The target is a bacterial HepT-like domain-containing protein.

Target sequence: MDNKLEAKIANEVSRIDKLLNDSGLLFEVCAAREPDFIEISAAALTLHSFYNGLENIILLIVKNIDGAVEQDSQWHKFLFEQAFKANAKRTALFRADLKEALESYLYFRHFVRHSYGSELDWDRLRPLVEKIREVWDATKADLNNFRQNN

Starting nanobody, numbered sequentially along its chain: QVQLQESGGGLVQAGGSLRLSCAASGRTSGILVMGWFRQAPGKEREFVTAINYFFDTINYADSVKGRFTISRDNAKNTAYLQMNSLKPEDTAVYYCAGITAVDSDGYSFGLYWGQGTQVTVSS

Here is the predicted structure of the unmutated complex.
Amino acid sequence: MDNKLEAKIANEVSRIDKLLNDSGLLFEVCAAREPDFIEISAAALTLHSFYNGLENIILLIVKNIDGAVEQDSQWHKFLFEQAFKANAKRTALFRADLKEALESYLYFRHFVRHSYGSELDWDRLRPLVEKIREVWDATKADLNNFRQNN
Amino acid sequence: QVQLQESGGGLVQAGGSLRLSCAASGRTSGILVMGWFRQAPGKEREFVTAINYFFDTINYADSVKGRFTISRDNAKNTAYLQMNSLKPEDTAVYYCAGITAVDSDGYSFGLYWGQGTQVTVSS
């Protein structure tokens, strides 16, 4: 993997780390008591930014190793699926046992764009907020293994 | 830093109307959420309404639905709360709250609160 691509990936990993670290106090408040609507909104923004950052990493890899990516109506799902597939040029980015967890964050992003506000509640956000650090740590470990072997 | 300032509170008779404003100043490169909370004496702060510009959503507490309307003026970085058909139960200090983007990348958010404005509804 060339040095320019590696640097871009490292930068995006750092931005996701910062996002989750800056959200630490919010997550503690949400764990201690049911959050109010402003706290739910902040959590939703964090979840949305998390998946966007992850998708940017996937796009960097797929575009620069696999080739051009057509940005049609299905490209978000296409990129997500490519993260779990090997090809002649590279290994899979992530192990299959992360797929369900990561797909939950993709579905959340899709869901909020279609819910028109009435569906943004704590019961929907809670499992995503509670698992996000664990999921990111596991995803980052798989990504680091990919970066060392490709 | 961002500062939020409420205005428009006061004394009003039951059945009357009042319009609150929340003006954001300082580094306000992107207002993402604006909302209103209230606290009556001896009670906990409660959610009233919020508009989330990023997800294009508006929520109202059940106790104010149909009577209160939240709106915005992006050019002035200002949110408004139009309160109609006011009841004595609406008497409280009303607080504005907001979430803003801290940097252009959208990876940092700041949560800010105003100082509060008194609304008193007499019977």

The structures and effects described here were computed, not measured, and remain unverified predictions.

The first step was A50N, which was expected to come out behind the starting design if tested. The binder's Ala50, in CDR2, had rested against Phe37 on a target helix. With asparagine there, the complex could not be placed with confidence. A larger, polar amide was probably a poor substitute for a methyl group beside an aromatic ring, and the alanine stayed.

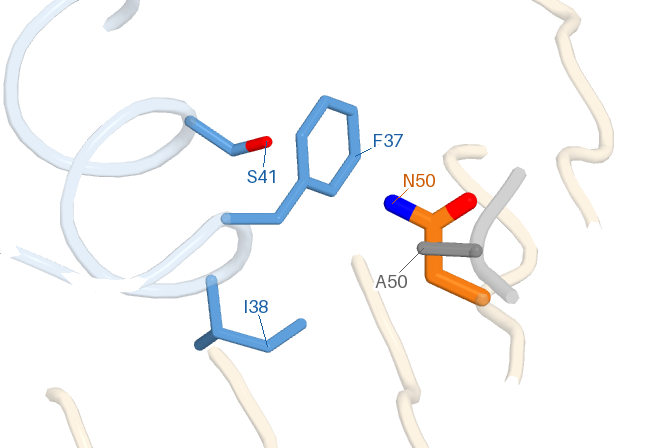
A50N is shown near the target's Phe37, Ile38 and Ser41, with the old side chain gray, the new one orange and target residues blue. Each close-up shows one of several predicted models, with close polar atoms joined by dashes; the text follows the consensus of the predictions, so the two can differ.

With F55S, predicted binding came out weaker than for the best design so far, still the starting sequence. Phe55 of CDR2 had covered the target's Ala44, Leu45, His48 and Val112, a largely nonpolar patch. The serine variant had no reliable bound arrangement. Its short, polar side chain presumably could not replace the surface that the ring had buried.

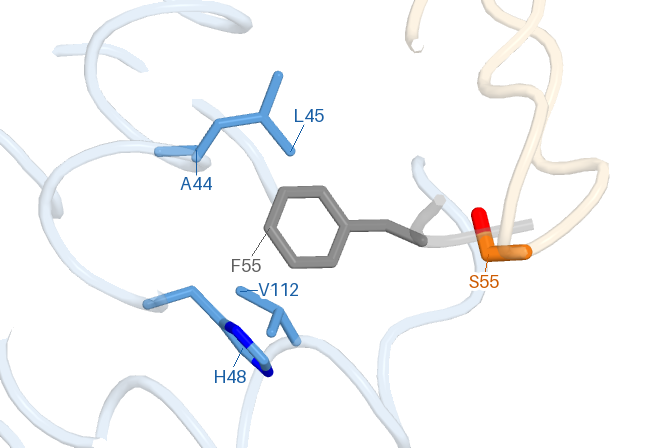
F55S is laid onto the earlier design's pose, beside the target's Ala44, Leu45, His48 and Val112.

Carrying I99R, the binder was predicted to bind worse than the best design so far. Ile99 of CDR3 had lain along a target helix, touching Ile38, Ser41, Ala42 and Leu45, whereas the arginine variant's position on the target was uncertain. None of those residues offered a negative charge, so the likely cost was that of burying a long, positive side chain without a partner.

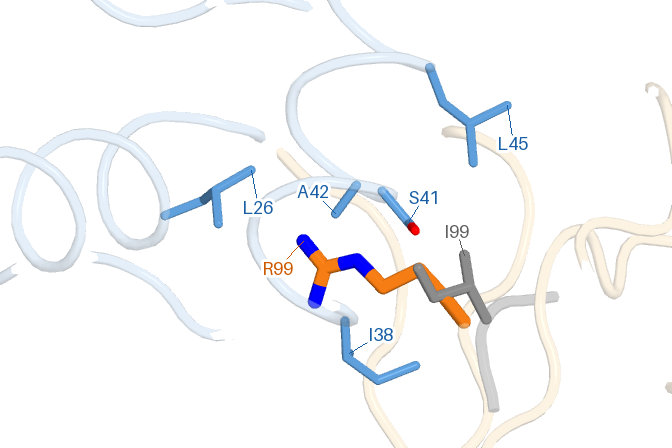
I99R is laid onto the earlier design's pose, among the target's Leu26, Ile38, Ser41, Ala42 and Leu45.

The computed effect of S29F on binding was roughly neutral. Neither the serine nor the phenylalanine at this CDR1 position made lasting contact with the target. A large hydrophobic group generally helps only when it has a surface to meet, and this one apparently had none. The mutation was not retained.

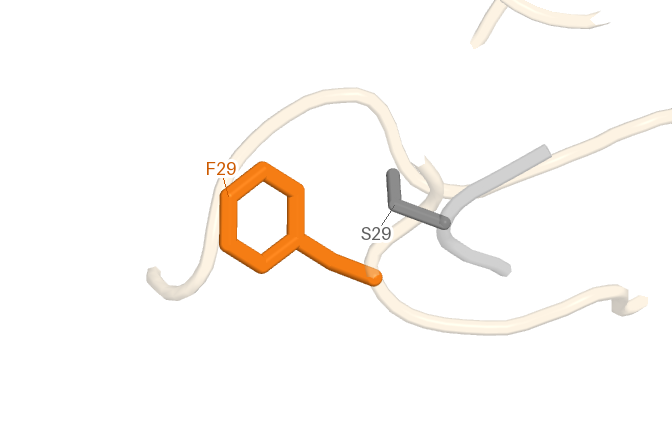
S29F is shown alone, with no target residue close enough to be drawn.

The N52Q variant's modelled grip on the target was looser than before. The binder's Asn52, in CDR2, had only grazed the target's Ser41, yet with glutamine no dependable complex emerged. So faint a contact hardly explained the loss. Since the mutation kept the amide and added just a methylene group, the position may have been sensitive to the size of its side chain.

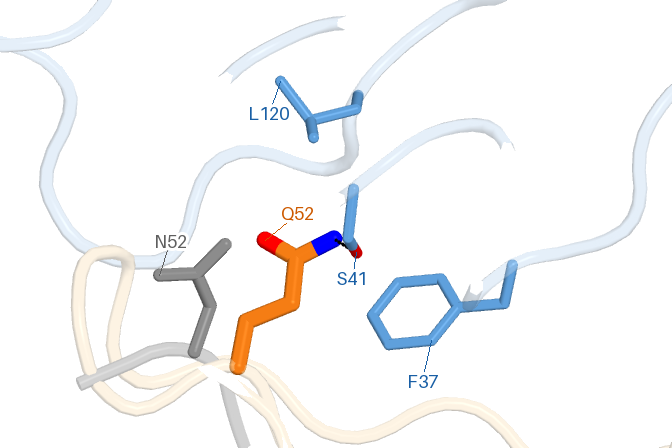
N52Q is shown with the target's Phe37, Ser41 and Leu120.

F54L yielded a binder predicted to grip the target less firmly than the best design so far. Phe54 of CDR2 had leaned on the target's Leu45 and His48, and the leucine variant could not be docked convincingly. Leucine is also hydrophobic, so that property alone was evidently insufficient. Its shorter, branched shape may have fitted the site less well.

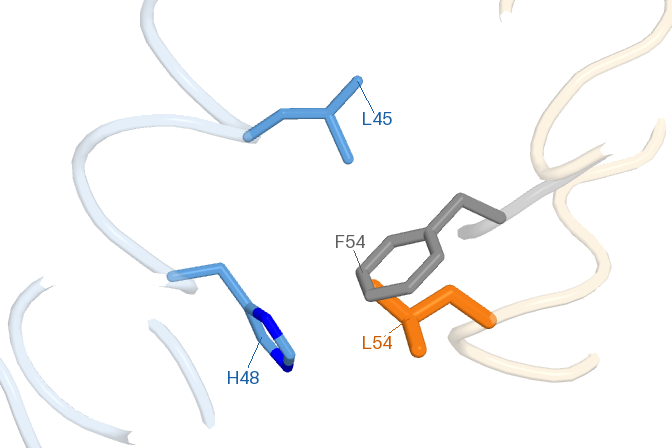
F54L is shown beside the target's Leu45 and His48.

F54P, at the same position, was also expected to fall behind the best design so far in a test. In place of the ring's contacts with the target's Leu45 and His48, there was again no trustworthy bound structure. Proline has little reach and restricts the backbone, and either feature could have disturbed CDR2. Phe54 remained.

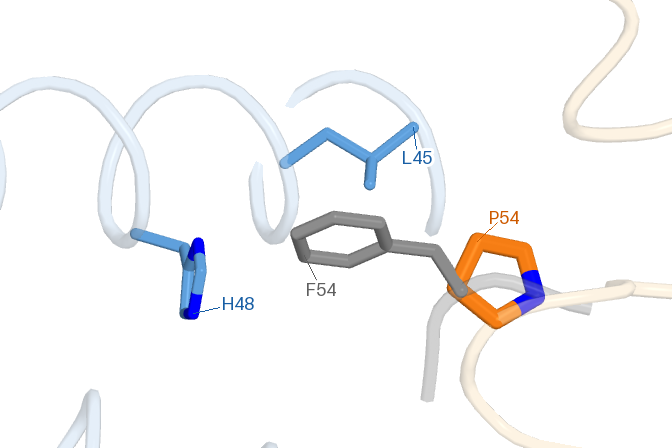
F54P is shown beside the target's Leu45 and His48.

With N52L, computed binding came out weaker than for the best design so far. The asparagine's light touch on the target's Ser41 gave way to an ill-defined complex. Leucine branches at the same point as asparagine but is bulkier and cannot form side-chain hydrogen bonds. Together with the glutamine result, this suggested that the site preferred a compact polar group.

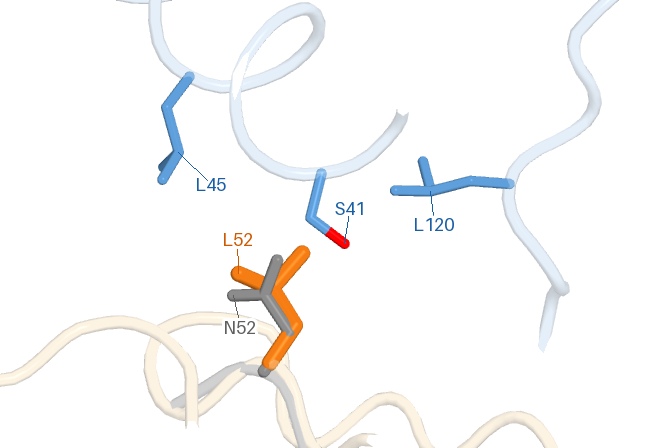
N52L is shown with the target's Ser41, Leu45 and Leu120.

Carrying Y107F, the binder was predicted to bind far better than the best design so far. Tyr107 of CDR3 had formed a hydrogen bond with the target's Glu12 while lying against Arg15 and Ile16. Phenylalanine gave up that bond, stayed against Arg15 and Ile16, and also reached Leu19, Ser49 and Gly53, with its backbone hydrogen-bonded to Ser49. Removing the hydroxyl seemed to let the ring settle more fully between the target's helices.

Other parts of the interface shifted as well. The binder's Asn52 gained a hydrogen bond to the target's Ser41, its Thr57 met Ser118, and its Asp103 formed a salt bridge with Arg15, while its Ser108 lost a hydrogen bond to Asp22. The benefit may therefore have been spread well beyond the mutated residue. Y107F was carried forward as the best design so far.

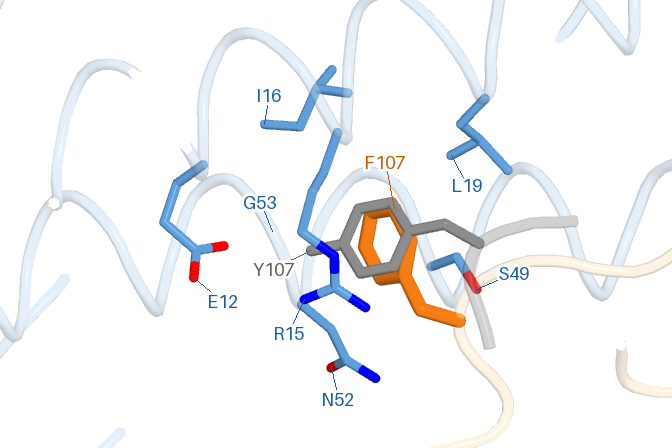
Y107F is shown among the target's Glu12, Arg15, Ile16, Leu19, Ser49, Asn52 and Gly53.

The predicted effect of L32Q on binding was strongly unfavorable. Leu32 of CDR1 had pressed against the target's Leu45, and the glutamine variant found no well-supported placement. The binder's Phe54, Phe55, Ile99 and Phe109 also converged on Leu45, so the mutation probably put a polar amide into a shared hydrophobic cluster. The leucine was kept.

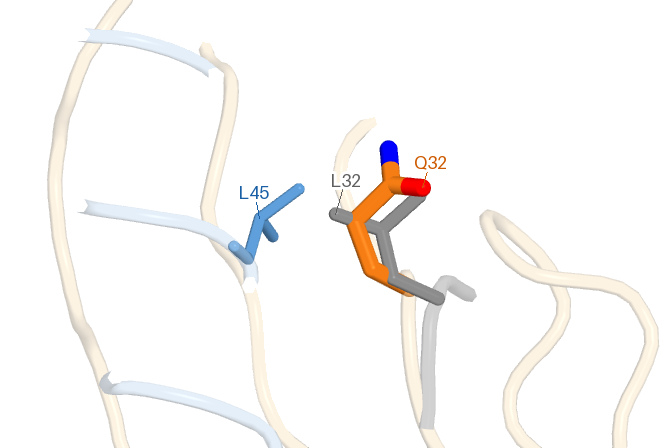
L32Q is shown next to the target's Leu45.

The F109E variant's computed grip was far looser than that of the best design so far. By this stage, Phe109 of CDR3 covered the target's Ala42, Leu45 and Thr46. With glutamate, the mode of binding became unclear. A carboxylate is costly to remove from water, and this uncharged helical surface likely offered little in return for that cost or for the lost ring.

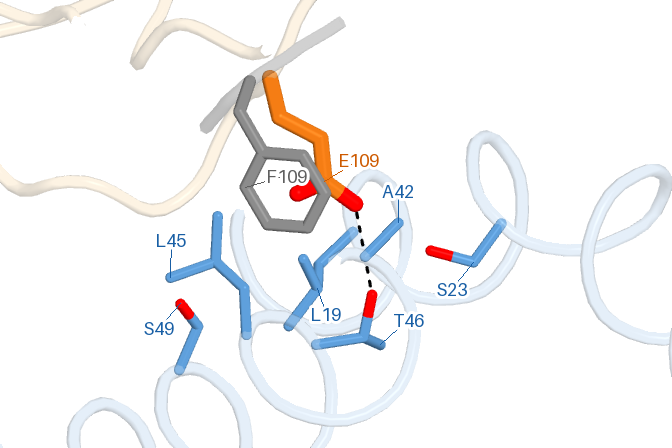
F109E is shown with the target's Leu19, Ser23, Ala42, Leu45, Thr46 and Ser49.

T57V yielded a binder predicted to grip the target more firmly than the best design so far. Thr57 of CDR2 had sat against Gly117 and Ser118 in a target loop, whereas valine touched the target's Phe37 and Glu119. The two side chains have nearly the same shape, with a methyl group in valine replacing the hydroxyl. That nonpolar surface plausibly suited the neighboring aromatic ring better. T57V joined Y107F in the best design so far.

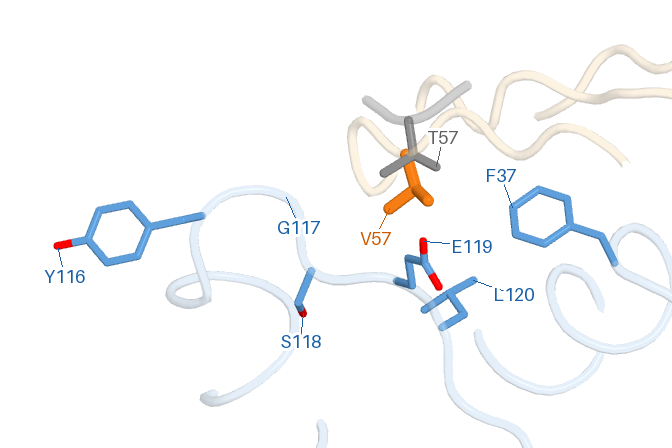
T57V is shown beside the target's Phe37 and its residues Tyr116 through Leu120.

F107Y, which restored the original tyrosine while keeping Val57, was expected to trail the best design so far if tested. The tyrosine regained its hydrogen bond to the target's Glu12 and still touched Arg15, Ile16, Leu19 and Gly53. It no longer met Ser49, whose backbone hydrogen-bonding partner became the binder's Gly106. Elsewhere, the binder's Asp103 lost its salt bridge to Arg15, its Ile99 left Leu45, and its Phe109 left Ala42. Accommodating the hydroxyl appeared to compromise the fit of CDR3 as a whole, and Phe107 was retained.

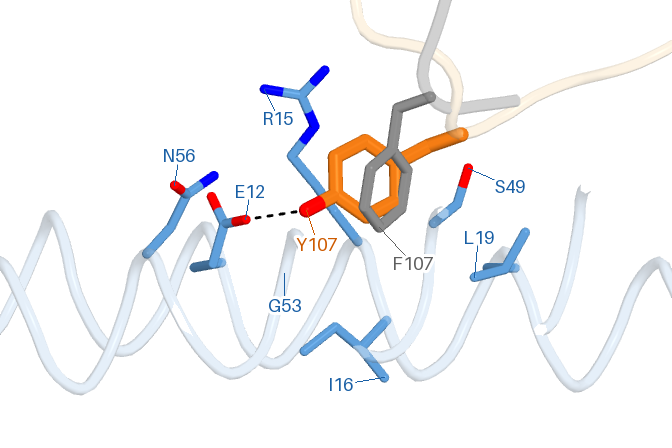
F107Y is shown among the target's Glu12, Arg15, Ile16, Leu19, Ser49, Gly53 and Asn56.

With F55P, predicted binding came out much weaker than for the best design so far. The binder's Phe55 now reached the target's Leu120 as well as Ala44, Leu45, His48 and Val112, but the proline variant could not be positioned reliably. Like serine, proline was probably too small to fill this patch, and its backbone constraint may have added to the penalty.

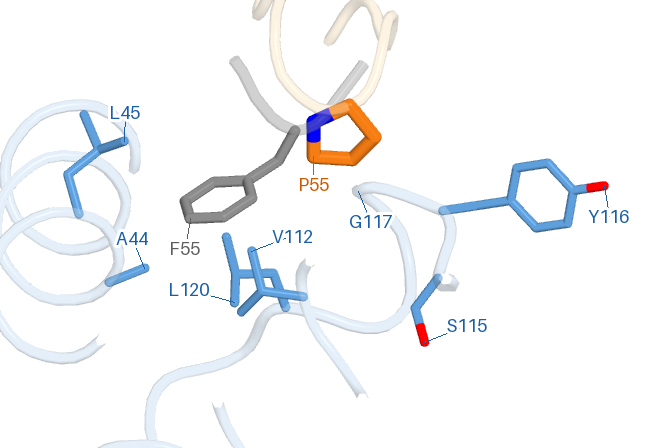
F55P is shown with the target's Ala44, Leu45, Val112, Ser115, Tyr116, Gly117 and Leu120.

Carrying F54K, the binder was predicted to bind about as well as the best design so far. Lysine kept the phenylalanine's contact with the target's Leu45 but lost the one with His48. Its long, flexible chain may have supplied enough nonpolar surface while leaving the charge in water. The contacts did not settle why lysine was tolerated when leucine and proline were not, and those two had been tried before Y107F and T57V were in place. With no clear gain, Phe54 stayed.

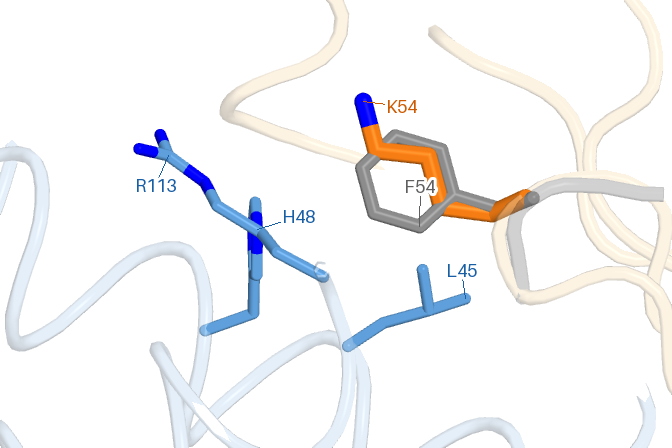
F54K is shown beside the target's Leu45, His48 and Arg113.

The best design overall carried Y107F and T57V. It was predicted to bind far better than the starting nanobody, although confidence in its modelled interface was only moderate.

Final sequence: QVQLQESGGGLVQAGGSLRLSCAASGRTSGILVMGWFRQAPGKEREFVTAINYFFDVINYADSVKGRFTISRDNAKNTAYLQMNSLKPEDTAVYYCAGITAVDSDGFSFGLYWGQGTQVTVSS

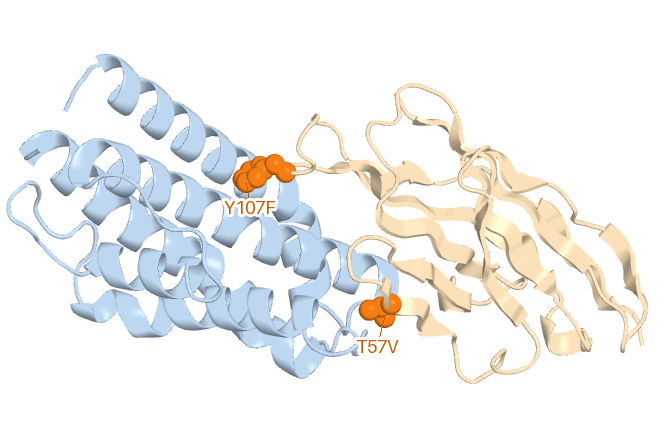
The whole final complex is shown with the target pale blue, the binder pale orange and the side chains that differ from the start as orange spheres.

The predictions favored a binder that covered the helical surface around the target's Leu45 with hydrophobic side chains: leucine at binder position 32, isoleucine at 99, and phenylalanine at 55 and 109. Polar or charged replacements at these positions were unfavorable, as was proline at 55. Position 54 accepted phenylalanine or lysine, but neither leucine nor proline did well there.

Near the target's Arg15, Ile16 and Leu19, the predictions favored phenylalanine over tyrosine at binder position 107, even at the price of a hydrogen bond, with the binder's Asp103 and Asp105 pairing with Arg15. Beside the target's Phe37, they favored small nonpolar residues, alanine at 50 and valine at 57. At 52, asparagine, which hydrogen-bonded to the target's Ser41, was preferred to glutamine or leucine. The changes to avoid were chiefly those that put polarity or charge into the hydrophobic contacts or removed the large rings at 55 and 109, while added bulk away from the interface, at 29, brought no predicted benefit.